# Fitting a helical minibinder to an AraC effector-binding domain

How does a small protein cover an oily surface that is interrupted by charged and polar groups? That was the problem posed by our target, an AraC effector-binding domain-containing protein from Bacillales, whose site spread aromatic, aliphatic and acidic side chains across helices, strands and loops.

The target sequence: METRTVEVEEFKIKGYGLKGPLSEIPGKWDVLNTELAEKDIVVEESFGLCLAMKDAEIHYIAGIKSNLAERLQNIEEAVVPAGKFIVAKVEGGISGIQSAFNELMKMDGIQLRNSFSFERYIHAEGSDGYEIEVWLPIE

The 82-residue starting minibinder: SKEDLLSPEIQEIINTLREFFESVIEEAEDPKLKELLKRISKDSLEAKIDVALGNPGNVQGLEQRVGWIMTVVMLIIMVANQ

The two are predicted to dock like this:
């Protein structure tokens, strides 16, 4: 599994938010992807932000960088604070997700900050596929 | 069962999600986390079987939906283990 440590400046995400069960997350992605396609907005990356979780209810945003979201309506905004992240690339499609996180949990010296974890989906030009990154806020 | 109506490829994706939940539920040591994962598992599997029945030819769409669910579940587990 490939990982890297990245320091980022503060950035803003706008998108379609969910306060509800995890099973509704794909519906928010459906709305985002439909709106992007209908408005002919082409993006190189998209984000799944996990803002809060209590019991089985999540506050989640499926979105894009706020400067690219000017033509979207009925959206939420979240600010990702500046700071350090460990970034893992997920390999092997859905079968690789659990092993990627299990390897991250075994790494020594990782201390999570009180900030947002997120998924980053990278869209390659001329490709239908996604690269998937998991971003964990670390000290 | 409803799942027997699905193509083998779709059934394999649903089984991947089922086996994923069985694994993370078994490994969870905190009873509160274990109970949370059981609730999420039930809701997620029911929803994905329904989507698969409504969209029988959309293998890539189902795989992506399963991927979104699995990723968020792992984030929850990782935060809980801190």
């Amino acid at each position: 599994m490939e990982t890297r440590t990245v320091e980022v400046e503060e950035f803003k995400i706008k998108g379609y938010g969910l306060k509800g069960p995890l099973s509704e997350i794909p519906g928010k992605w459906d709305v985002l992807n439909t709106e992007l396609a209908e408005k002919d907005i082409v993006v190189e990356e998209s984000f799944g932000l996990c803002l809060a979780m209590k019991d089985a209810e999540i506050h989640y945003i499926a979105g894009i960088k706020s400067n690219l979201a000017e033509r979207l309506q009925n959206i939420e905004e979240a600010v990702v604070p500046a700071g350090k992240f460990i970034v893992a690339k997920v390999e092997g499609g859905i079968s690789g997700i659990q092993s990627a996180f299990n390897e991250l949990m075994k790494m020594d010296g990782i201390q999570l900050r009180n900030s947002f974890s997120f998924e980053r989906y990278i869209h390659a030009e001329g490709s239908d596929g996604y690269e998937i990154e998991v971003w964990l806020p670390i000290e | 069962s409803k799942e027997d109506l699905l193509s083998p490829e779709i059934q394999e994706i649903i089984n991947t999600l089922r086996e994923f939940f069985e694994s993370v539920i078994e490994e969870a040591e905190d009873p509160k986390l274990k109970e949370l994962l059981k609730r999420i598992s039930k809701d997620s599997l029911e929803a994905k079987i329904d989507v698969a029945l409504g969209n029988p030819g959309n293998v890539q769409g189902l795989e992506q939906r399963v991927g979104w669910i699995m990723t968020v579940v792992m984030l929850i587990i990782m935060v809980a283990n801190q």

All the complexes were modeled, and every binding outcome is a prediction from them, with nothing measured. Each step mutated the baseline, meaning the best design so far, and was compared with it. Mutated positions always belong to the binder, whose third helix supplied most of the starting interface.

## 1. Positions 20 and 43

We begin with F to L at position 20 and D to E at position 43. The predicted interaction suffered greatly, and the baseline stood. In helix 1, F20 had rested against target Q98, while D43 in helix 2 only grazed target S23. The variant could not be placed reliably, so its contacts offered no explanation.

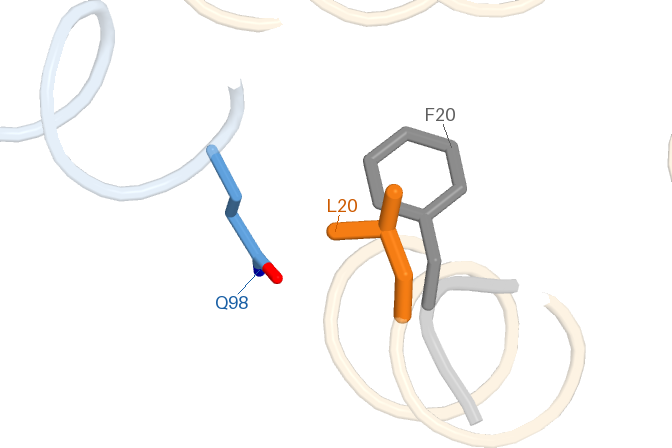
F to L at position 20 near target Q98, with the variant overlaid on the earlier pose (old side chain gray, new orange, target residues blue). Here and below, any dashes link polar atoms that lie close in one sampled model; the description keeps to bonds found in a majority of the models.

## 2. Positions 65 and 74

R to G at position 65 and M to D at position 74: a far worse predicted binder, which was discarded. In helix 3, R65 had formed a salt bridge with target D30, and M74 had lain against target Q98 and F101. No dependable pose emerged, but burying a carboxylate beside that phenyl ring would plausibly be costly.

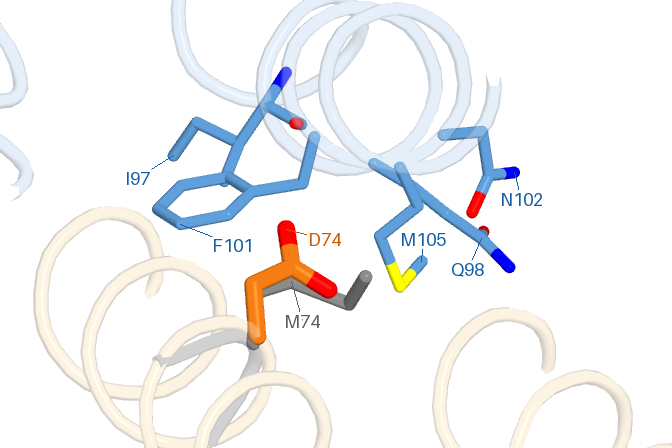
M to D at position 74, overlaid on the earlier pose, with target Q98 and F101.

## 3. Positions 48 and 65

K to A at position 48, with R to G at position 65, rendered the binder far more potent in the prediction, and both entered the baseline. Position 48, in helix 2, gave up faint contacts with target S23 and P26, and G65 lost the salt bridge. Meanwhile, binder A47 and V51 settled against those same two target residues, so removing two long side chains may have let helix 2 approach. Notice that step 2 also carried G65, which casts suspicion on its aspartate.

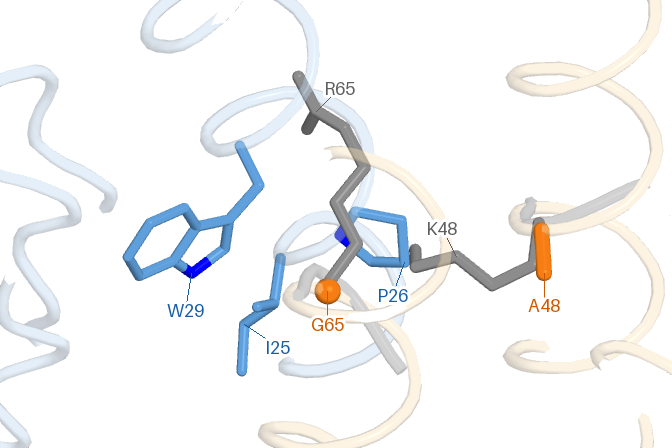
R to G at position 65 and K to A at position 48 near target I25, P26 and W29, with the old binder overlaid on the new pose.

## 4. Positions 27 and 43

Binding was computed for E to L at position 27 and D to Q at position 43, which together neither helped nor hurt appreciably. Neither was kept. Before and after, these positions merely brushed target Q98 and S23, respectively, and probably contributed little.

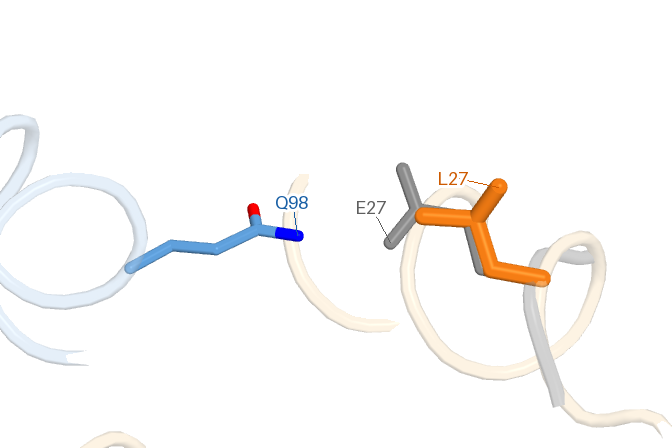
E to L at position 27 beside target Q98.

## 5. Positions 20 and 74

With F to H at position 20 and M to I at position 74, the modeled interaction benefited, and both were carried forward. I74 retained target Q98 and F101 and added I97, whereas H20 scarcely reached Q98. The branched hydrocarbon may have suited this largely nonpolar patch, although binder W68 also gained a hydrogen bond to target Y121.

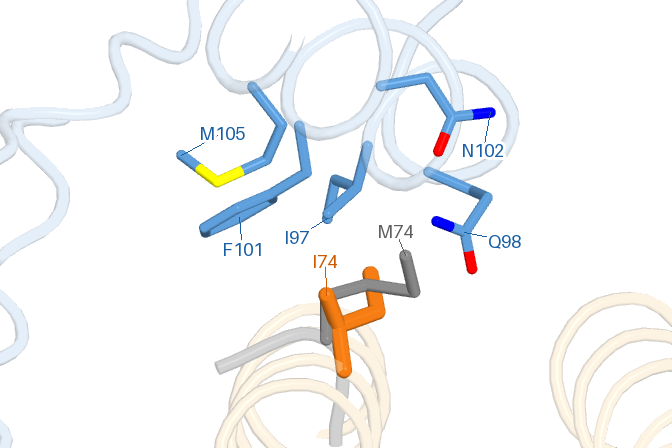
M to I at position 74 among target I97, Q98 and F101.

## 6. Positions 63 and 70

E to I at position 63 and M to Y at position 70 gave a much worse predicted binder, leaving the baseline unchanged. In helix 3, I63 lost the hydrogen bond to target Y130. Y70 spread beyond target I94 and bonded to the S95 backbone, but binder W68 lost contacts with target W29 and E119. Perhaps the bulky ring displaced the helix.

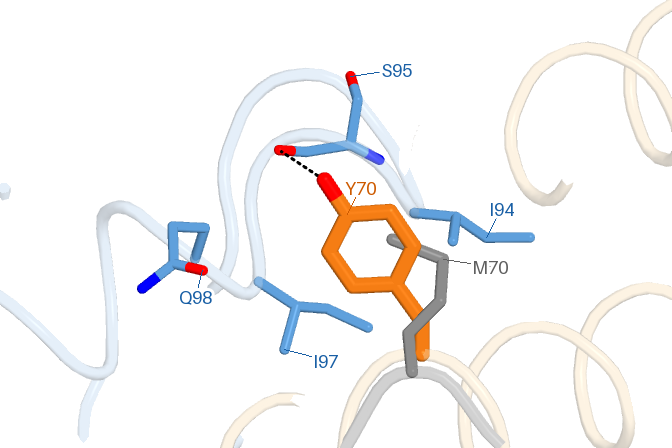
M to Y at position 70 with target I94, S95, I97 and Q98.

## 7. Positions 16, 74 and 76

T to I at position 16, I to S at position 74 and I to L at position 76 lowered the binder's predicted potency, and none was kept. In helix 1, position 16 lost target S95, while L76 preserved contacts with target M53 and D55. S74 held only target F101, suggesting that serine was too small and polar for the patch.

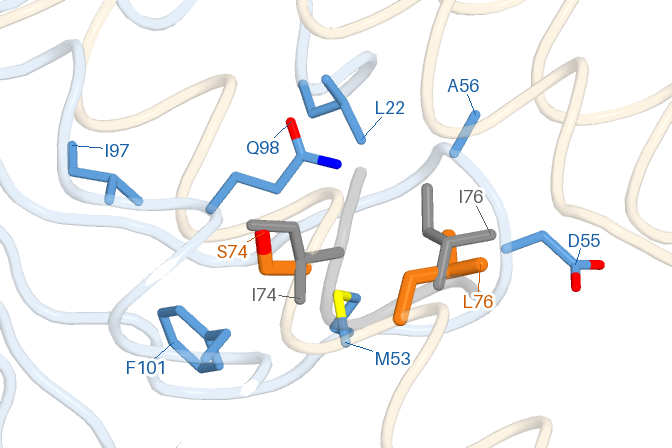
I to L at position 76 and I to S at position 74, with target M53, D55, I97 and F101.

## 8. Positions 63 and 74

Binding was modeled for E to D at position 63 and I to K at position 74, which hurt it; the baseline stayed. D63 kept the glutamate's partners. K74 made a hydrogen bond to target N102 but left I97, probably a poor trade that put charge in nonpolar surroundings.

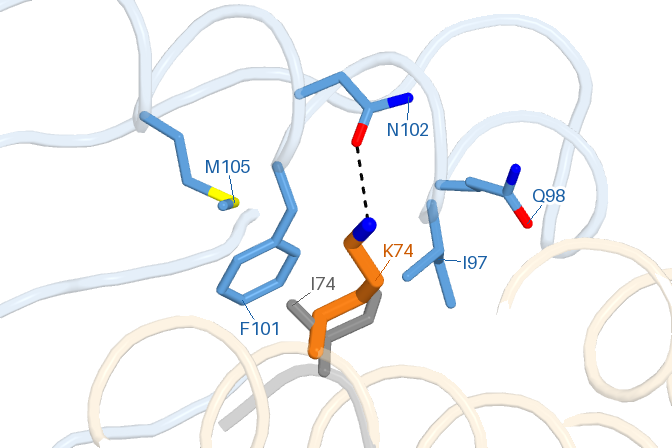
I to K at position 74 with target I97, F101 and N102.

## 9. Positions 55, 58 and 66

Next came N to R at position 55, N to Y at position 58 and V to Y at position 66. The computed interaction suffered badly, and all were dropped. Both loop asparagines had hydrogen-bonded to target D30. R55 formed a salt bridge there, but Y58 lost its bond, and Y66 in helix 3 left target I94. The larger residues may have crowded this region, since binder V51 also came away from target P26 and D30.

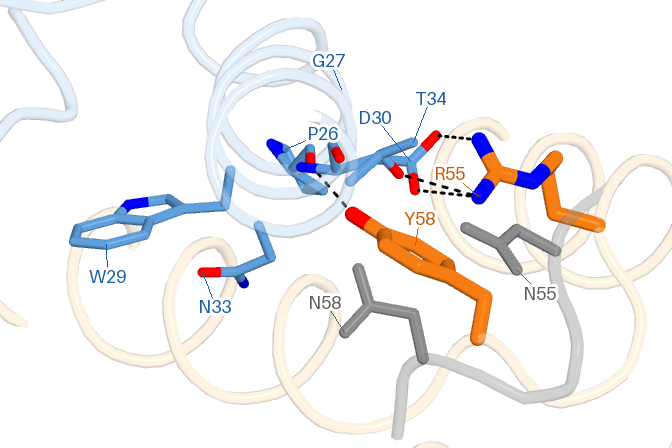
N to Y at position 58 and N to R at position 55 around target D30 and T34.

## 10. Positions 60, 70 and 74

Q to M at position 60, M to S at position 70 and I to V at position 74: a far worse binder in the model, and not retained. M60, early in helix 3, added target H123, but S70 nearly lost target I94 and V74 lost I97. Shortening both side chains probably left that hydrophobic surface poorly covered.

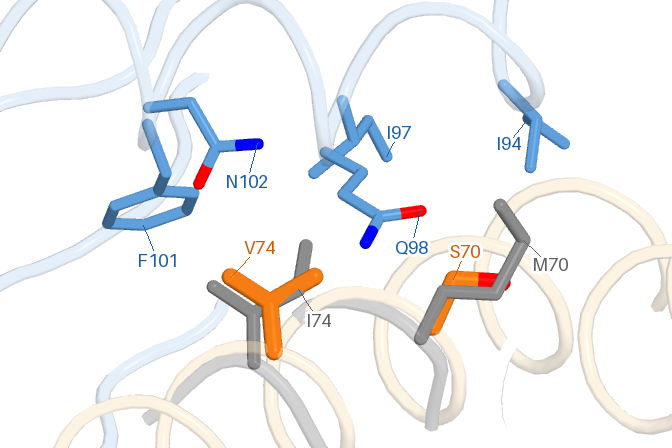
I to V at position 74 and M to S at position 70 facing target I94, I97 and F101.

## 11. Positions 16 and 74

T to N at position 16 and I to S at position 74 rendered the binder less potent, by prediction, so the baseline held. N16 only skimmed target I94 and S95, and S74 again lost target I97 and Q98. This supported a need for nonpolar bulk at position 74, though serine was never tested alone.

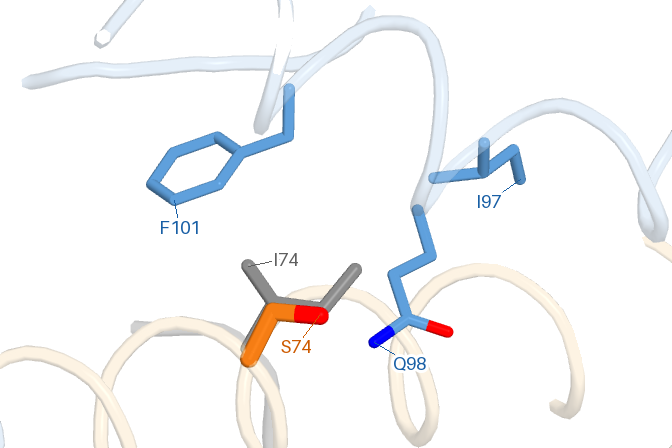
I to S at position 74 beside target I97, Q98 and F101.

## 12. Positions 58 and 76

Binding was evaluated for N to D at position 58 and I to L at position 76, which were predicted to hurt it and were set aside. D58 replaced a hydrogen bond to target D30 with a nearby like charge, presumably repulsive. L76 kept its partners but could share the blame: here, as in step 7, binder W68 lost its bond to target Y121.

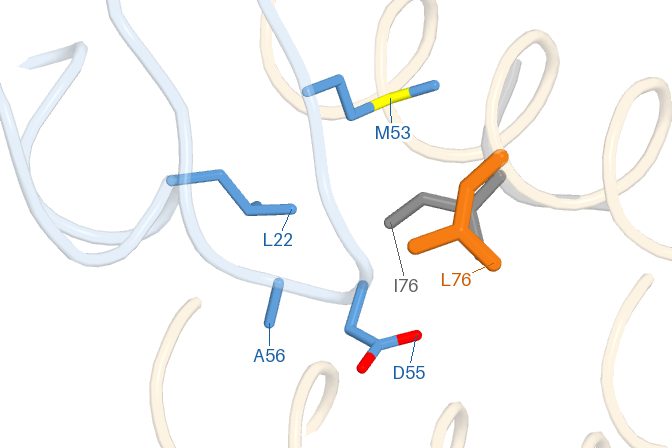
I to L at position 76 near target M53 and D55.

## 13. Positions 43, 69 and 75

With D to A at position 43, I to E at position 69 and L to Y at position 75, the predicted interaction suffered severely, and the baseline remained. Position 43 stayed peripheral. E69 bonded to the backbone of target S23 but brought charge against nonpolar L22, I25 and P26. Y75 lost the leucine's snug contact with target M53 and F101. Either helix 3 mutation could have disrupted the hydrophobic center.

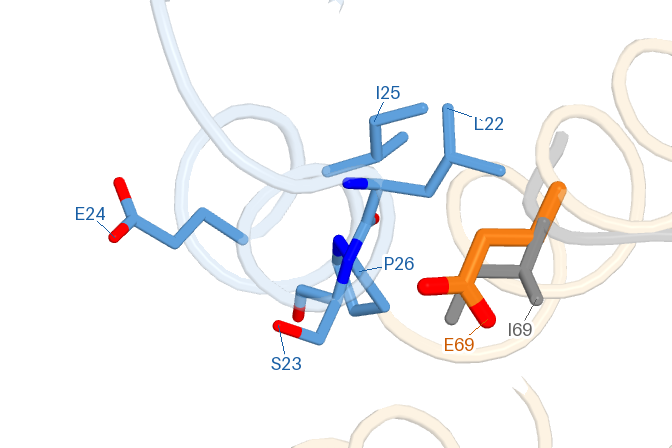
I to E at position 69 with target L22, S23, I25 and P26.

## 14. Positions 20, 68 and 79

H to F at position 20, W to G at position 68 and V to E at position 79: a better predicted binder, and the new baseline. F20 again leaned on target Q98, and E79, late in helix 3, lay against target M53. W68 had reached widely, touching target W29 and hydrogen-bonding to Y60, E119 and Y121; glycine offered only a backbone bond to E119.

Those losses hardly explain a gain. Possibly the helix seated better without the indole, since binder Q64 gained a backbone bond with target Y121 and binder V72 reached target I25. No single mutation can take the credit.

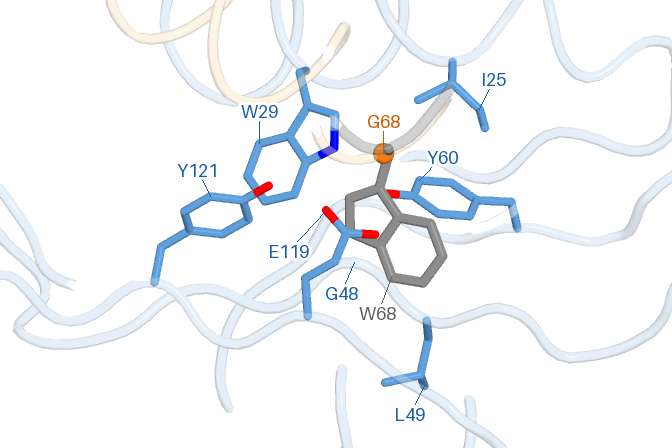
W to G at position 68 among target W29, Y60, E119 and Y121.

## 15. Positions 48 and 67

A to K at position 48 and G to S at position 67 left the binder less potent in the model, and neither was adopted. K48 met target P26, and S67 in helix 3 hydrogen-bonded to target Y121. However, binder V51 lost target P26 and D30, and binder N55 lost its bond to target T34. Added bulk may have held the surfaces apart, consistent with step 3.

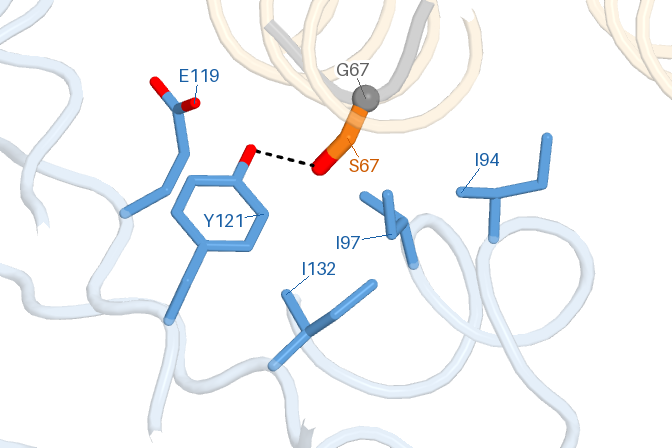
G to S at position 67 near target E119 and Y121.

## 16. Positions 64 and 71

Binding was computed for Q to V at position 64 and T to N at position 71, which left it about the same; the baseline was retained. In helix 3, V64 gave up hydrogen bonds to target N33 and S46 but added contact with Y130, perhaps in compensation. N71 kept target F101 and E119.

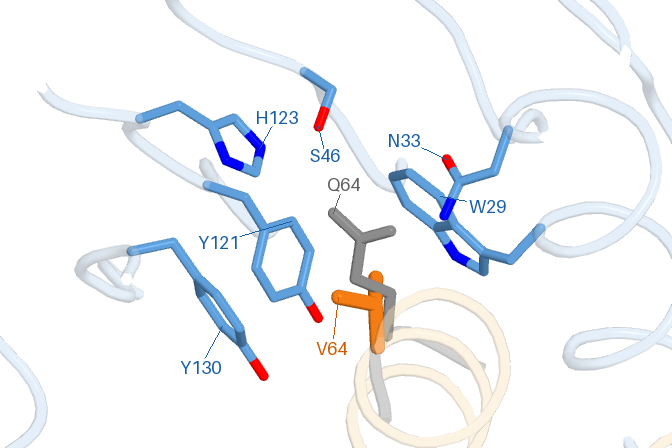
Q to V at position 64 with target W29, N33, S46, Y121 and Y130.

## What this target asks of a binder

The best design came from step 14: SKEDLLSPEIQEIINTLREFFESVIEEAEDPKLKELLKRISKDSLEAAIDVALGNPGNVQGLEQGVGGIMTVVILIIMEANQ

It was predicted to bind far better than the start, differing by A48, G65, G68, I74 and E79.

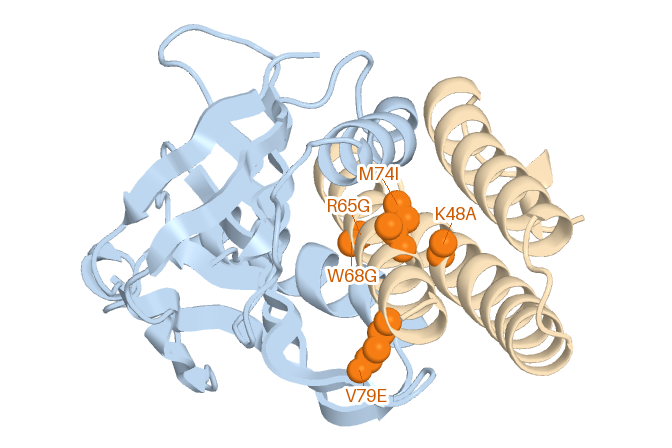
The final complex, with the target pale blue, the binder pale orange and side chains that differ from the start as orange spheres.

Because mutations always came in groups, the preferences are inferences. The predictions favored an aliphatic face on helix 3: binder I69 and V72 against target L22 and I25, binder V66 and M70 against target I94, and binder I74, L75 and M78 around target F101. They also favored small residues at binder positions 48, 65, 67 and 68, and neutral hydrogen-bonding asparagines at 55 and 58, facing target D30.

They disfavored designs with charge at binder positions 69 or 74, shortened side chains at 70 or 74, an acid at 58, or tyrosine at 66, 70 or 75. An extra hydrogen bond or salt bridge did not appear to repay the loss of a close, nonpolar fit.